Side-chain replacements in a minibinder against a four-helix bundle copper-binding protein

The target was a four-helix bundle copper-binding protein from Pseudomonadota.

Target sequence: MTHCLEAGGKHLEAEHFRLMINCAEICQTSANFLLSGSIFHHHVCGVCAEICEACAKSCEQVGGMEDCVRACRECAESCRKMAGGQS

Starting binder sequence: NLTVQDYLDAETMTTRAAIFYSAFISMLERERRELRRAREKDPEAERETTDMIGYLKRKHGIALRVLPEDKERAKEQAKREAAAQ

Computed backbone of the complex, before any changes:
């Protein structure tokens, strides 16, 4: 994971790609917890919002990833609503 | 005690996960093409990129499978609630 991402990108770091993977994983986990009726669902959505925001900031630092930044920010907003009970 | 909105929220989250995996796969496939075209070859980076693509494709397929079954359950629930009116 880490080495191949360093060589090709200007500022593509393993940390950046790990955040992107974490963002996708936490979004799927949030859905799974919600569908299972987990009492911890709100906590998972809170973590999801944090990870998506960190990912958006990382995509901004890399540059040239405007579609990714937008998707991450939209995901963070959705997660925040679910964590805050607006749903 | 899942509502119709809960299923829609879960669908939104799973759809975003699938979109992220798909976009990430596309980015890595582009990166792999650049590694293959490069004057100076980097076989380790190409192998790592290929391994990551495989991992992400597996995760993408899992995300896609979650949605249909739960979506059908939500549709059935809504029908039962409407019929009870």
């Amino acid at each position: 994971m880490t080495h191949c991402l360093e060589a090709g990108g200007k500022h593509l770091e393993a940390e950046h790609f790990r955040l992107m993977i974490n963002c996708a994983e936490i979004c799927q986990t949030s859905a799974n917890f919600l569908l299972s009726g987990s009492i911890f669902h709100h906590h998972v959505c809170g973590v999801c919002a944090e990870i998506c925001e960190a990912c958006a900031k990382s995509c901004e630092q890399v540059g040239g990833m405007e579609d990714c930044v937008r998707a991450c920010r939209e995901c963070a907003e959705s997660c925040r609503k679910m964590a805050g009970g607006q749903s | 005690n899942l509502t119709v909105q809960d299923y829609l929220d879960a669908e939104t989250m799973t759809t975003r996960a699938a979109i992220f995996y798909s976009a990430f796969i596309s980015m890595l496939e582009r990166e792999r093409r650049e590694l293959r075209r490069a004057r100076e070859k980097d076989p380790e980076a190409e192998r790592e990129t290929t391994d990551m693509i495989g991992y992400l494709k597996r995760k993408h397929g899992i995300a896609l499978r979650v949605l249909p079954e739960d979506k059908e359950r939500a549709k059935e629930q809504a029908k039962r609630e409407a019929a009870a009116q």

All structures and outcomes here were computed rather than measured, so every effect on binding is a prediction.

The first mutant, D6T, came out level with the starting design in the prediction. It exchanged a negative charge in the binder's first helix for a small, neutral side chain. Neither version could be placed reliably on the target, and the starting design was retained.

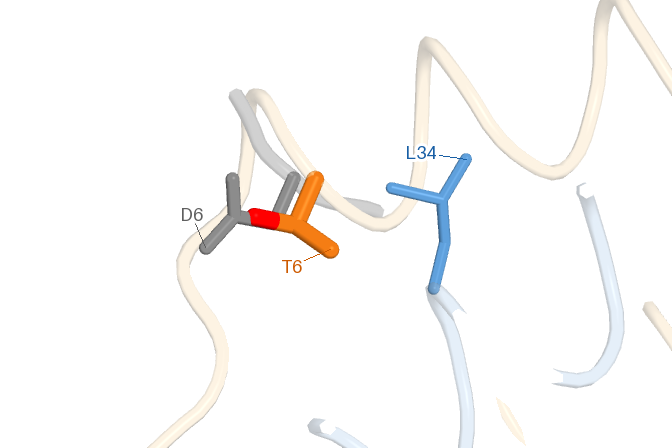
Binder replacement D6T near target Leu34, with the old side chain in gray, the new one in orange and the target residue in blue. In every panel, a dashed line is a polar contact in that particular model; the text goes by what most predictions agree on, which may be fewer bonds.

E44I also left predicted affinity about where it had started. The hydrophobic isoleucine that replaced glutamate in the binder's second helix found no consistent partner on the target, and it was not kept.

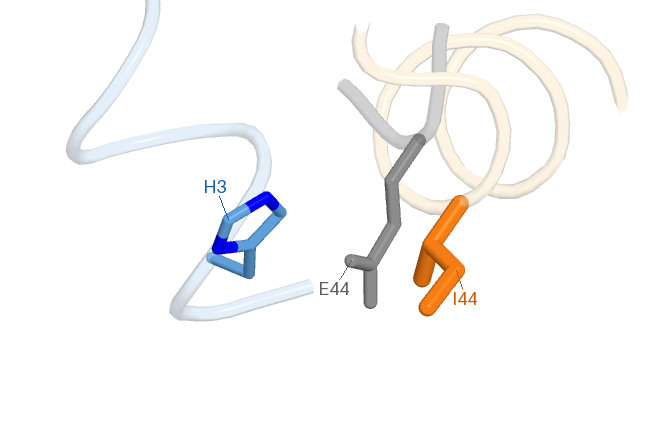
Binder replacement E44I, shown with target His3.

F20L outperformed the starting design in silico. With phenylalanine at this first-helix position, the binder had lacked a dependable placement, whereas Leu20 settled against target Cys23, Ala24, Cys68 and Cys72. These small helical residues probably formed a shallow hydrophobic patch that accommodated leucine more easily than a rigid aromatic ring. This mutant became the best design so far.

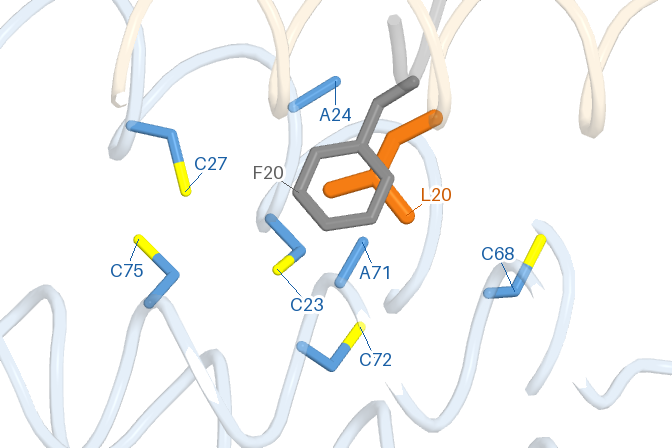
Binder replacement F20L among target Cys23, Ala24, Cys68 and Cys72.

Adding D6A to that design made no appreciable difference to the calculation. Binder Asp6 had rested against target Leu34, which the shorter alanine only grazed. Elsewhere, binder Met13 gained contact with target Cys79, while binder Tyr21 lost target Ile21. The aspartate appeared dispensable, but its replacement brought no advantage and was dropped.

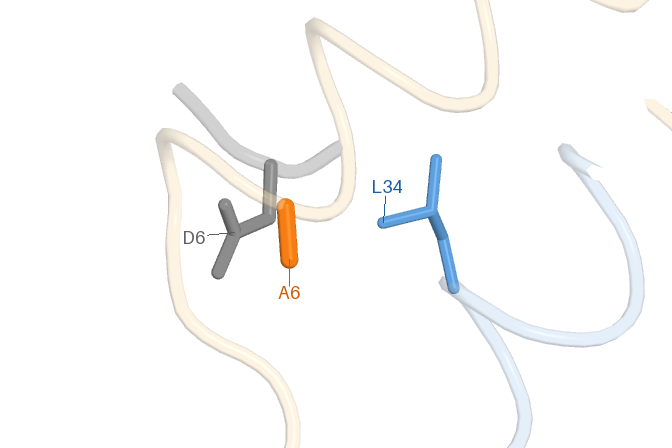
Binder replacement D6A beside target Leu34.

With M13I, predicted affinity decreased. Met13, in the binder's first helix, had lain against target Ser30, Ala31 and Met82, but the mutant could not be positioned with confidence. Isoleucine is also hydrophobic, so shape was the likelier problem: it branches at the beta carbon, putting bulk next to the backbone and shortening its reach.

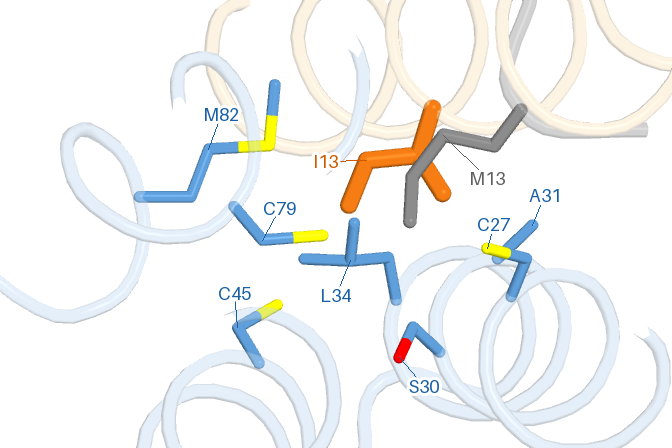
Binder replacement M13I with target Ser30, Ala31 and Met82.

L20P came out far behind the best design so far in the prediction. Binder Leu20 had covered target Cys23, Ala24, Cys68 and Cys72, and with proline no reliable binding arrangement remained. Proline lacks the backbone amide hydrogen that a helix uses for hydrogen bonding, so it probably distorted the first helix as well as removing the leucine's packing surface.

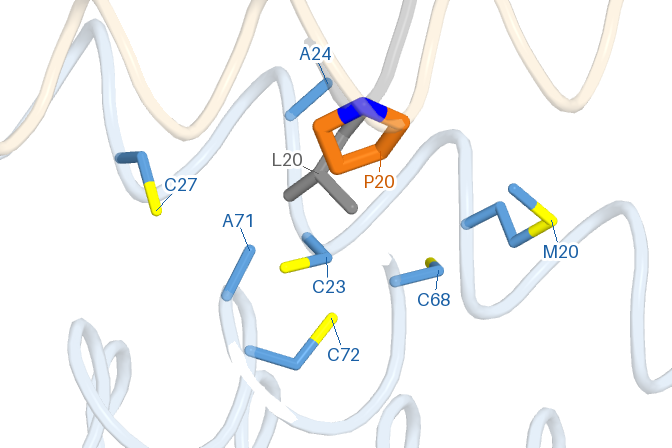
Binder replacement L20P facing target Cys23, Ala24, Cys68 and Cys72.

The calculation neither favored nor disfavored Y21Q. The ring of binder Tyr21 had spanned target Ile21, Ala24 and Glu25, while glutamine only brushed Ala24 and Gln28. The binder shifted, gaining contacts such as its Thr12 with target Met82 and losing others such as its Tyr7 with target Leu35. These changes may have offset one another, and tyrosine was retained.

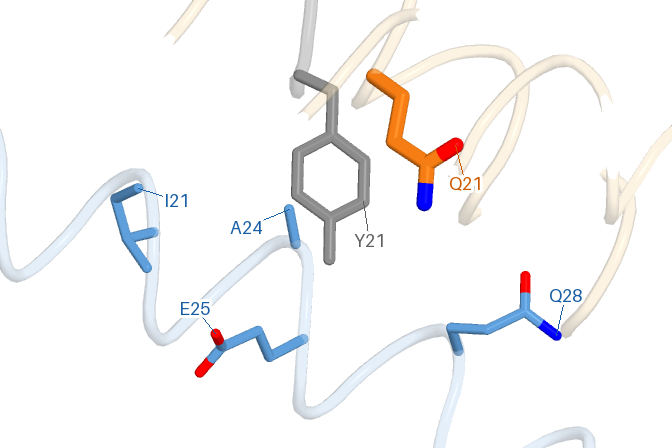
Binder replacement Y21Q near target Ile21, Ala24, Glu25 and Gln28.

Y7R performed about as well in silico as the best design so far. Tyr7, early in the binder's first helix, had leaned on target Leu35, whereas the charged arginine made no lasting contact. The binder again moved, bringing its Asp9 to target Leu34 and its Thr12 to target Met82 while giving up some other packing. The tyrosine contact seemed replaceable, but arginine was not adopted.

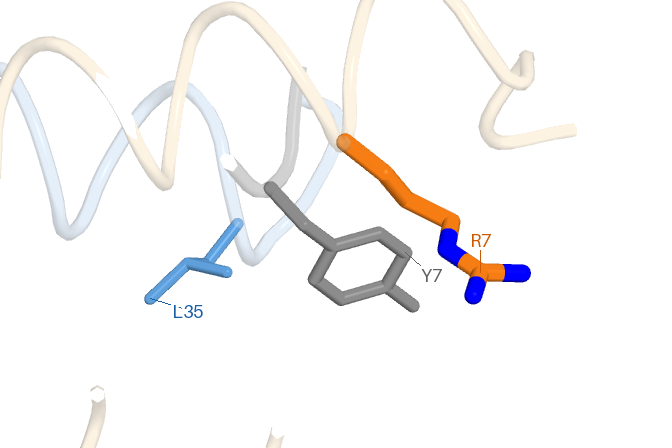
Binder replacement Y7R beside target Leu35.

M13T was disfavored by the calculation. The packing of binder Met13 against target Ser30, Ala31 and Met82 gave way to an uncertain placement of the whole binder. Threonine is short and beta-branched like isoleucine, and the two results together suggested that this site needed a side chain that reached farther without crowding the helix.

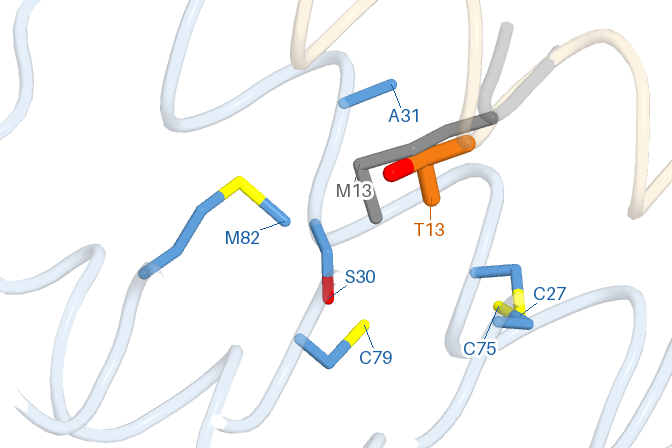
Binder replacement M13T with target Ser30, Ala31 and Met82.

The modelled interface improved with F24M. Phe24, in the binder's first helix, had contacted target Phe17 and Ile21; methionine kept both and also reached target Met20. Its flexible chain probably followed this hydrophobic surface more closely than a flat ring could. A hydrogen bond also appeared between binder Tyr55 and target Glu25, although binder Leu20 lost target Cys68 and binder Tyr21 lost target Ile21. The best design so far now carried F20L+F24M.

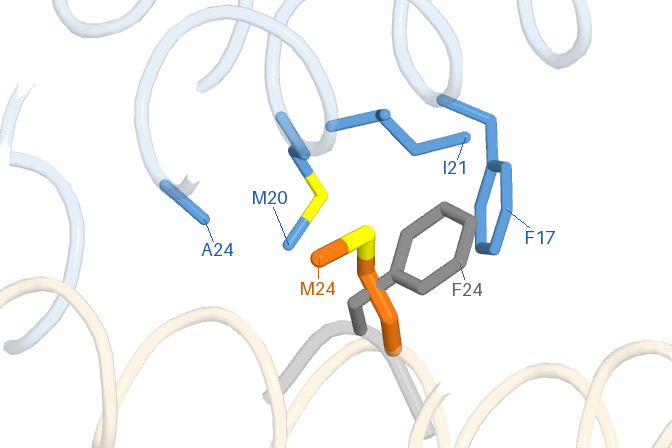
Binder replacement F24M against target Phe17, Met20 and Ile21.

E31L caused a large decrease in predicted affinity. Glu31, farther along the binder's first helix, had made only glancing contact with target Cys4, yet the leucine mutant had no dependable position on the target. So marginal a contact did not explain the size of the loss. Glutamate stayed.

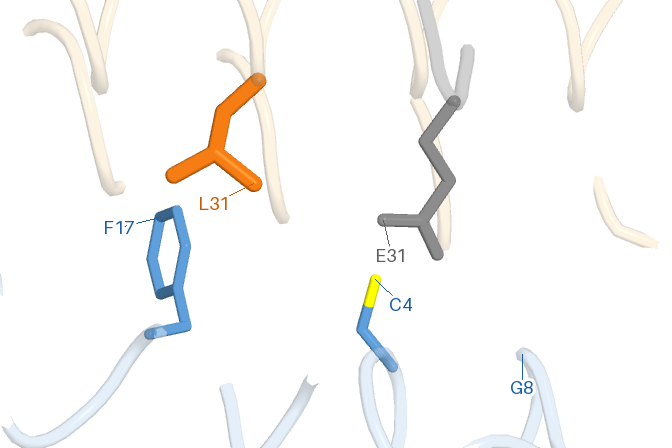
Binder replacement E31L, overlaid on the earlier design's pose, with target Cys4, Gly8 and Phe17.

A10E underperformed the best design so far in silico. Both alanine and glutamate at this first-helix position touched target Ala31 and Leu35, so the partners were unchanged. The likely cost lay in pressing a larger, charged group against nonpolar side chains, where it would lose contact with water without gaining an opposite charge.

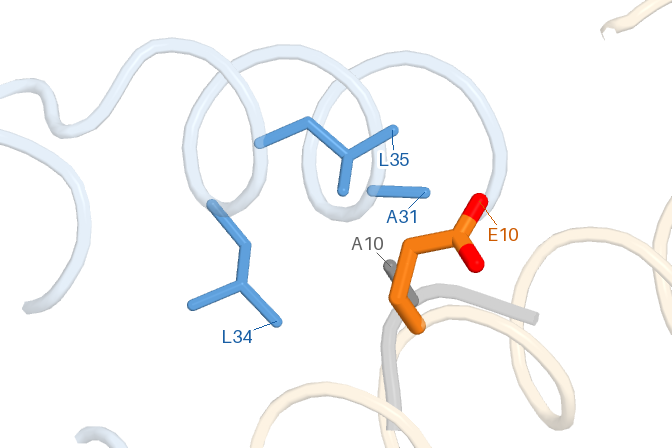
Binder replacement A10E near target Ala31, Leu34 and Leu35.

R16A came out far ahead in the prediction. Arg16, in the binder's first helix, had packed against target Ala71 and Cys75 and formed a salt bridge with Glu74. Alanine kept the packing and gave up the salt bridge. Binder Asp9 now hydrogen-bonded to target Ser78, and binder Thr12 and Met13 reached target Glu74 and Cys75, respectively, although binder Ala10 lost target Ala31. Removing the bulky arginine plausibly let the helix seat more closely, which outweighed the lost charge pair. The best design so far became R16A+F20L+F24M.

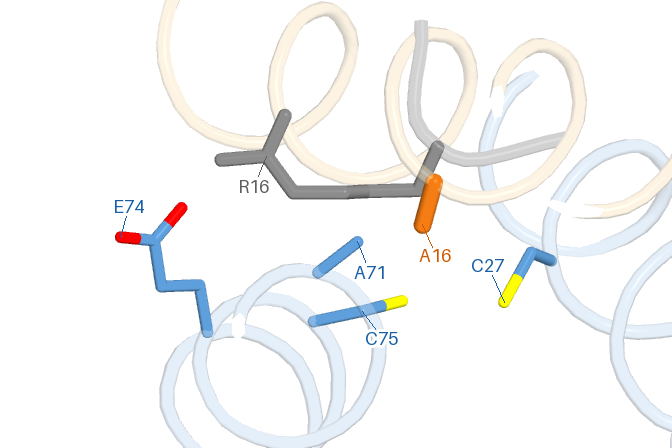
Binder replacement R16A facing target Ala71, Glu74 and Cys75.

Against this new background, L56Y left predicted affinity essentially unchanged. Leu56, in the binder's second helix, had just skimmed target Phe17. The larger tyrosine lay against both Phe17 and Ile21, and binder Met52 also met target Phe17. The added contact brought no clear benefit, so leucine was kept.

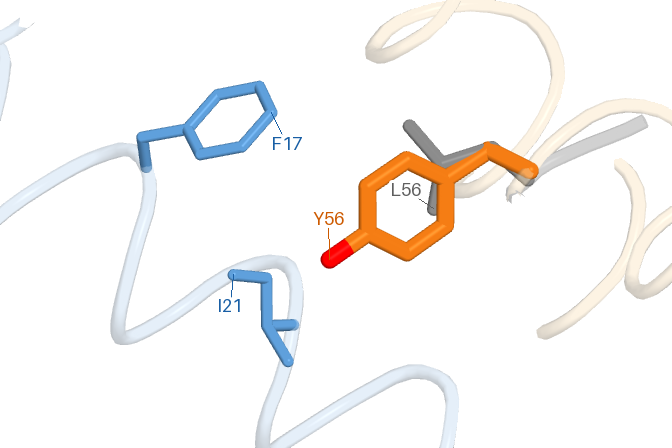
Binder replacement L56Y beside target Phe17 and Ile21.

M52K was neutral in the calculation and was not carried forward. Neither methionine nor lysine at this second-helix position engaged the target consistently, which probably explained why a new charge was tolerated.

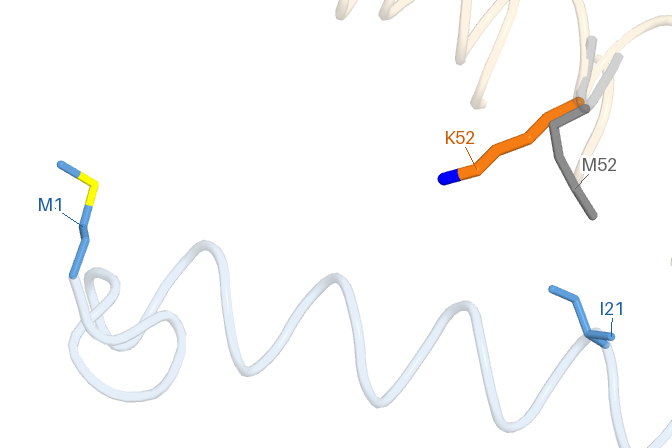
Binder replacement M52K, shown with target Met1 and Ile21.

M13L roughly matched the best design so far in silico. Leucine preserved the contacts with target Ser30, Ala31 and Cys75 but lost Met82, and the hydrogen bond from binder Asp9 to target Ser78 disappeared. Leucine branches farther from the backbone than isoleucine or threonine and suits helices better, which may explain its acceptance, although those mutants were made in an earlier background. Methionine remained.

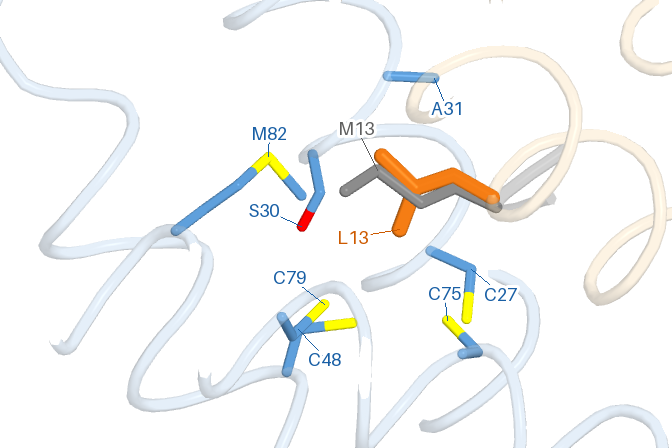
Binder replacement M13L among target Ser30, Ala31, Cys75 and Met82.

With Y21I, the modelled interface deteriorated. Tyrosine and isoleucine both rested on target Ala24, so the contacts offered no explanation. Since glutamine had been tolerated earlier, beta branching within the binder's first helix was a more plausible cause than loss of the aromatic ring.

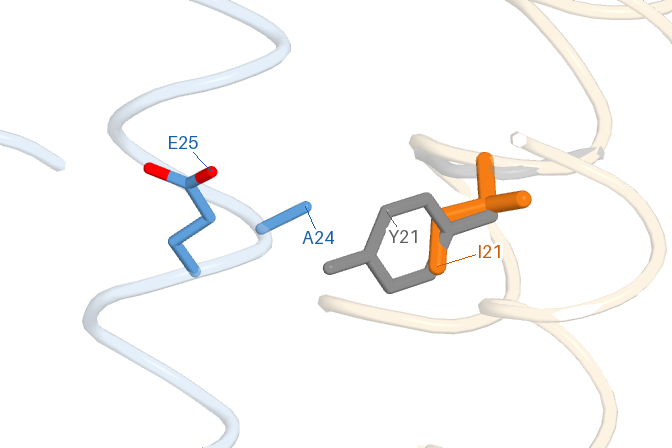
Binder replacement Y21I near target Ala24 and Glu25.

Predicted affinity held steady with E34N. Neither side chain, late in the binder's first helix, maintained contact with the target. Binder Glu48 gained a contact with target His3 to no evident effect, and the replacement was set aside.

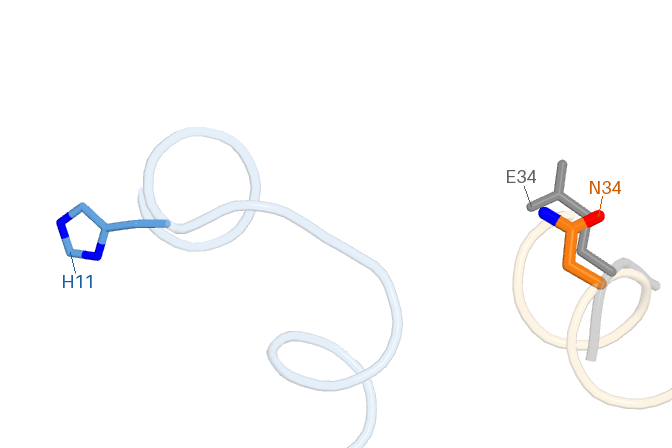
Binder replacement E34N, shown with target His11.

E31T came out about even with the best design so far in the prediction and was not kept. In this background, neither binder Glu31 nor threonine had a persistent target partner. Glutamate itself therefore seemed unnecessary. The earlier loss with leucine might have reflected a preference for a polar residue here, or the difference in background.

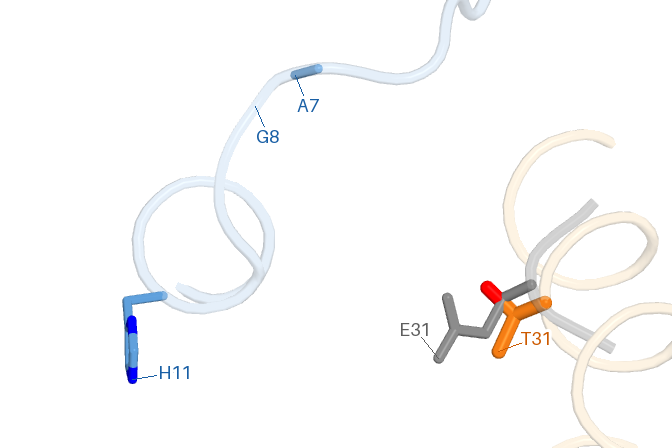
Binder replacement E31T with target Ala7, Gly8 and His11.

The best design overall carried R16A+F20L+F24M. It came out far ahead of the starting design in the prediction, and its interface was modelled with confidence.

Final binder sequence: NLTVQDYLDAETMTTAAAILYSAMISMLERERRELRRAREKDPEAERETTDMIGYLKRKHGIALRVLPEDKERAKEQAKREAAAQ

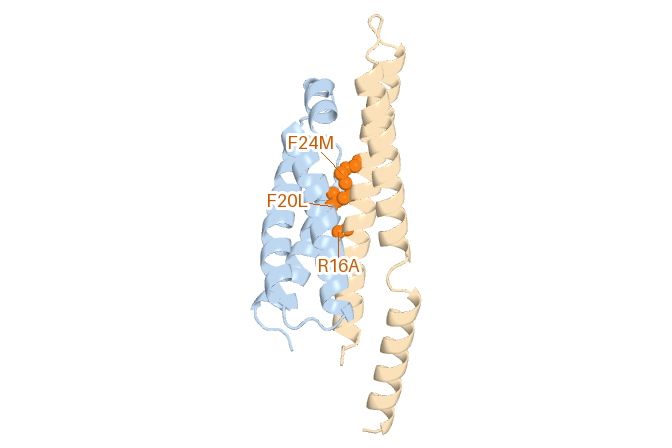
The final complex, with the target in pale blue, the binder in pale orange and the side chains introduced by R16A+F20L+F24M as orange spheres.

Taken together, the predictions favored a binder that laid one helix of compact or flexible hydrophobic side chains along the target's helices, centered on binder positions 13, 16, 20 and 24. Position 13 suited methionine or leucine against target Ser30, Ala31 and Cys75, and position 16 suited a small alanine against target Ala71 and Cys75. Leucine was preferred at position 20, over target Cys23, Ala24, Cys68 and Cys72, and methionine at position 24, against target Phe17, Met20 and Ile21. Around this center, binder Ala10 met target Leu35, and binder Met27 and Leu28 covered target Phe17. Binder Asp9 added a hydrogen bond to target Ser78 and a salt bridge to target Lys81, although positions 9, 27 and 28 were never varied.

The calculations disfavored bulky residues at the center, namely arginine at binder position 16, despite its salt bridge, and phenylalanine at 20 or 24. They also argued against proline at 20, beta-branched residues at 13 or 21, glutamate at 10 and, for less clear reasons, leucine at 31. Predicted affinity gained more from a close fit along the first helix than from extra contacts at its margins.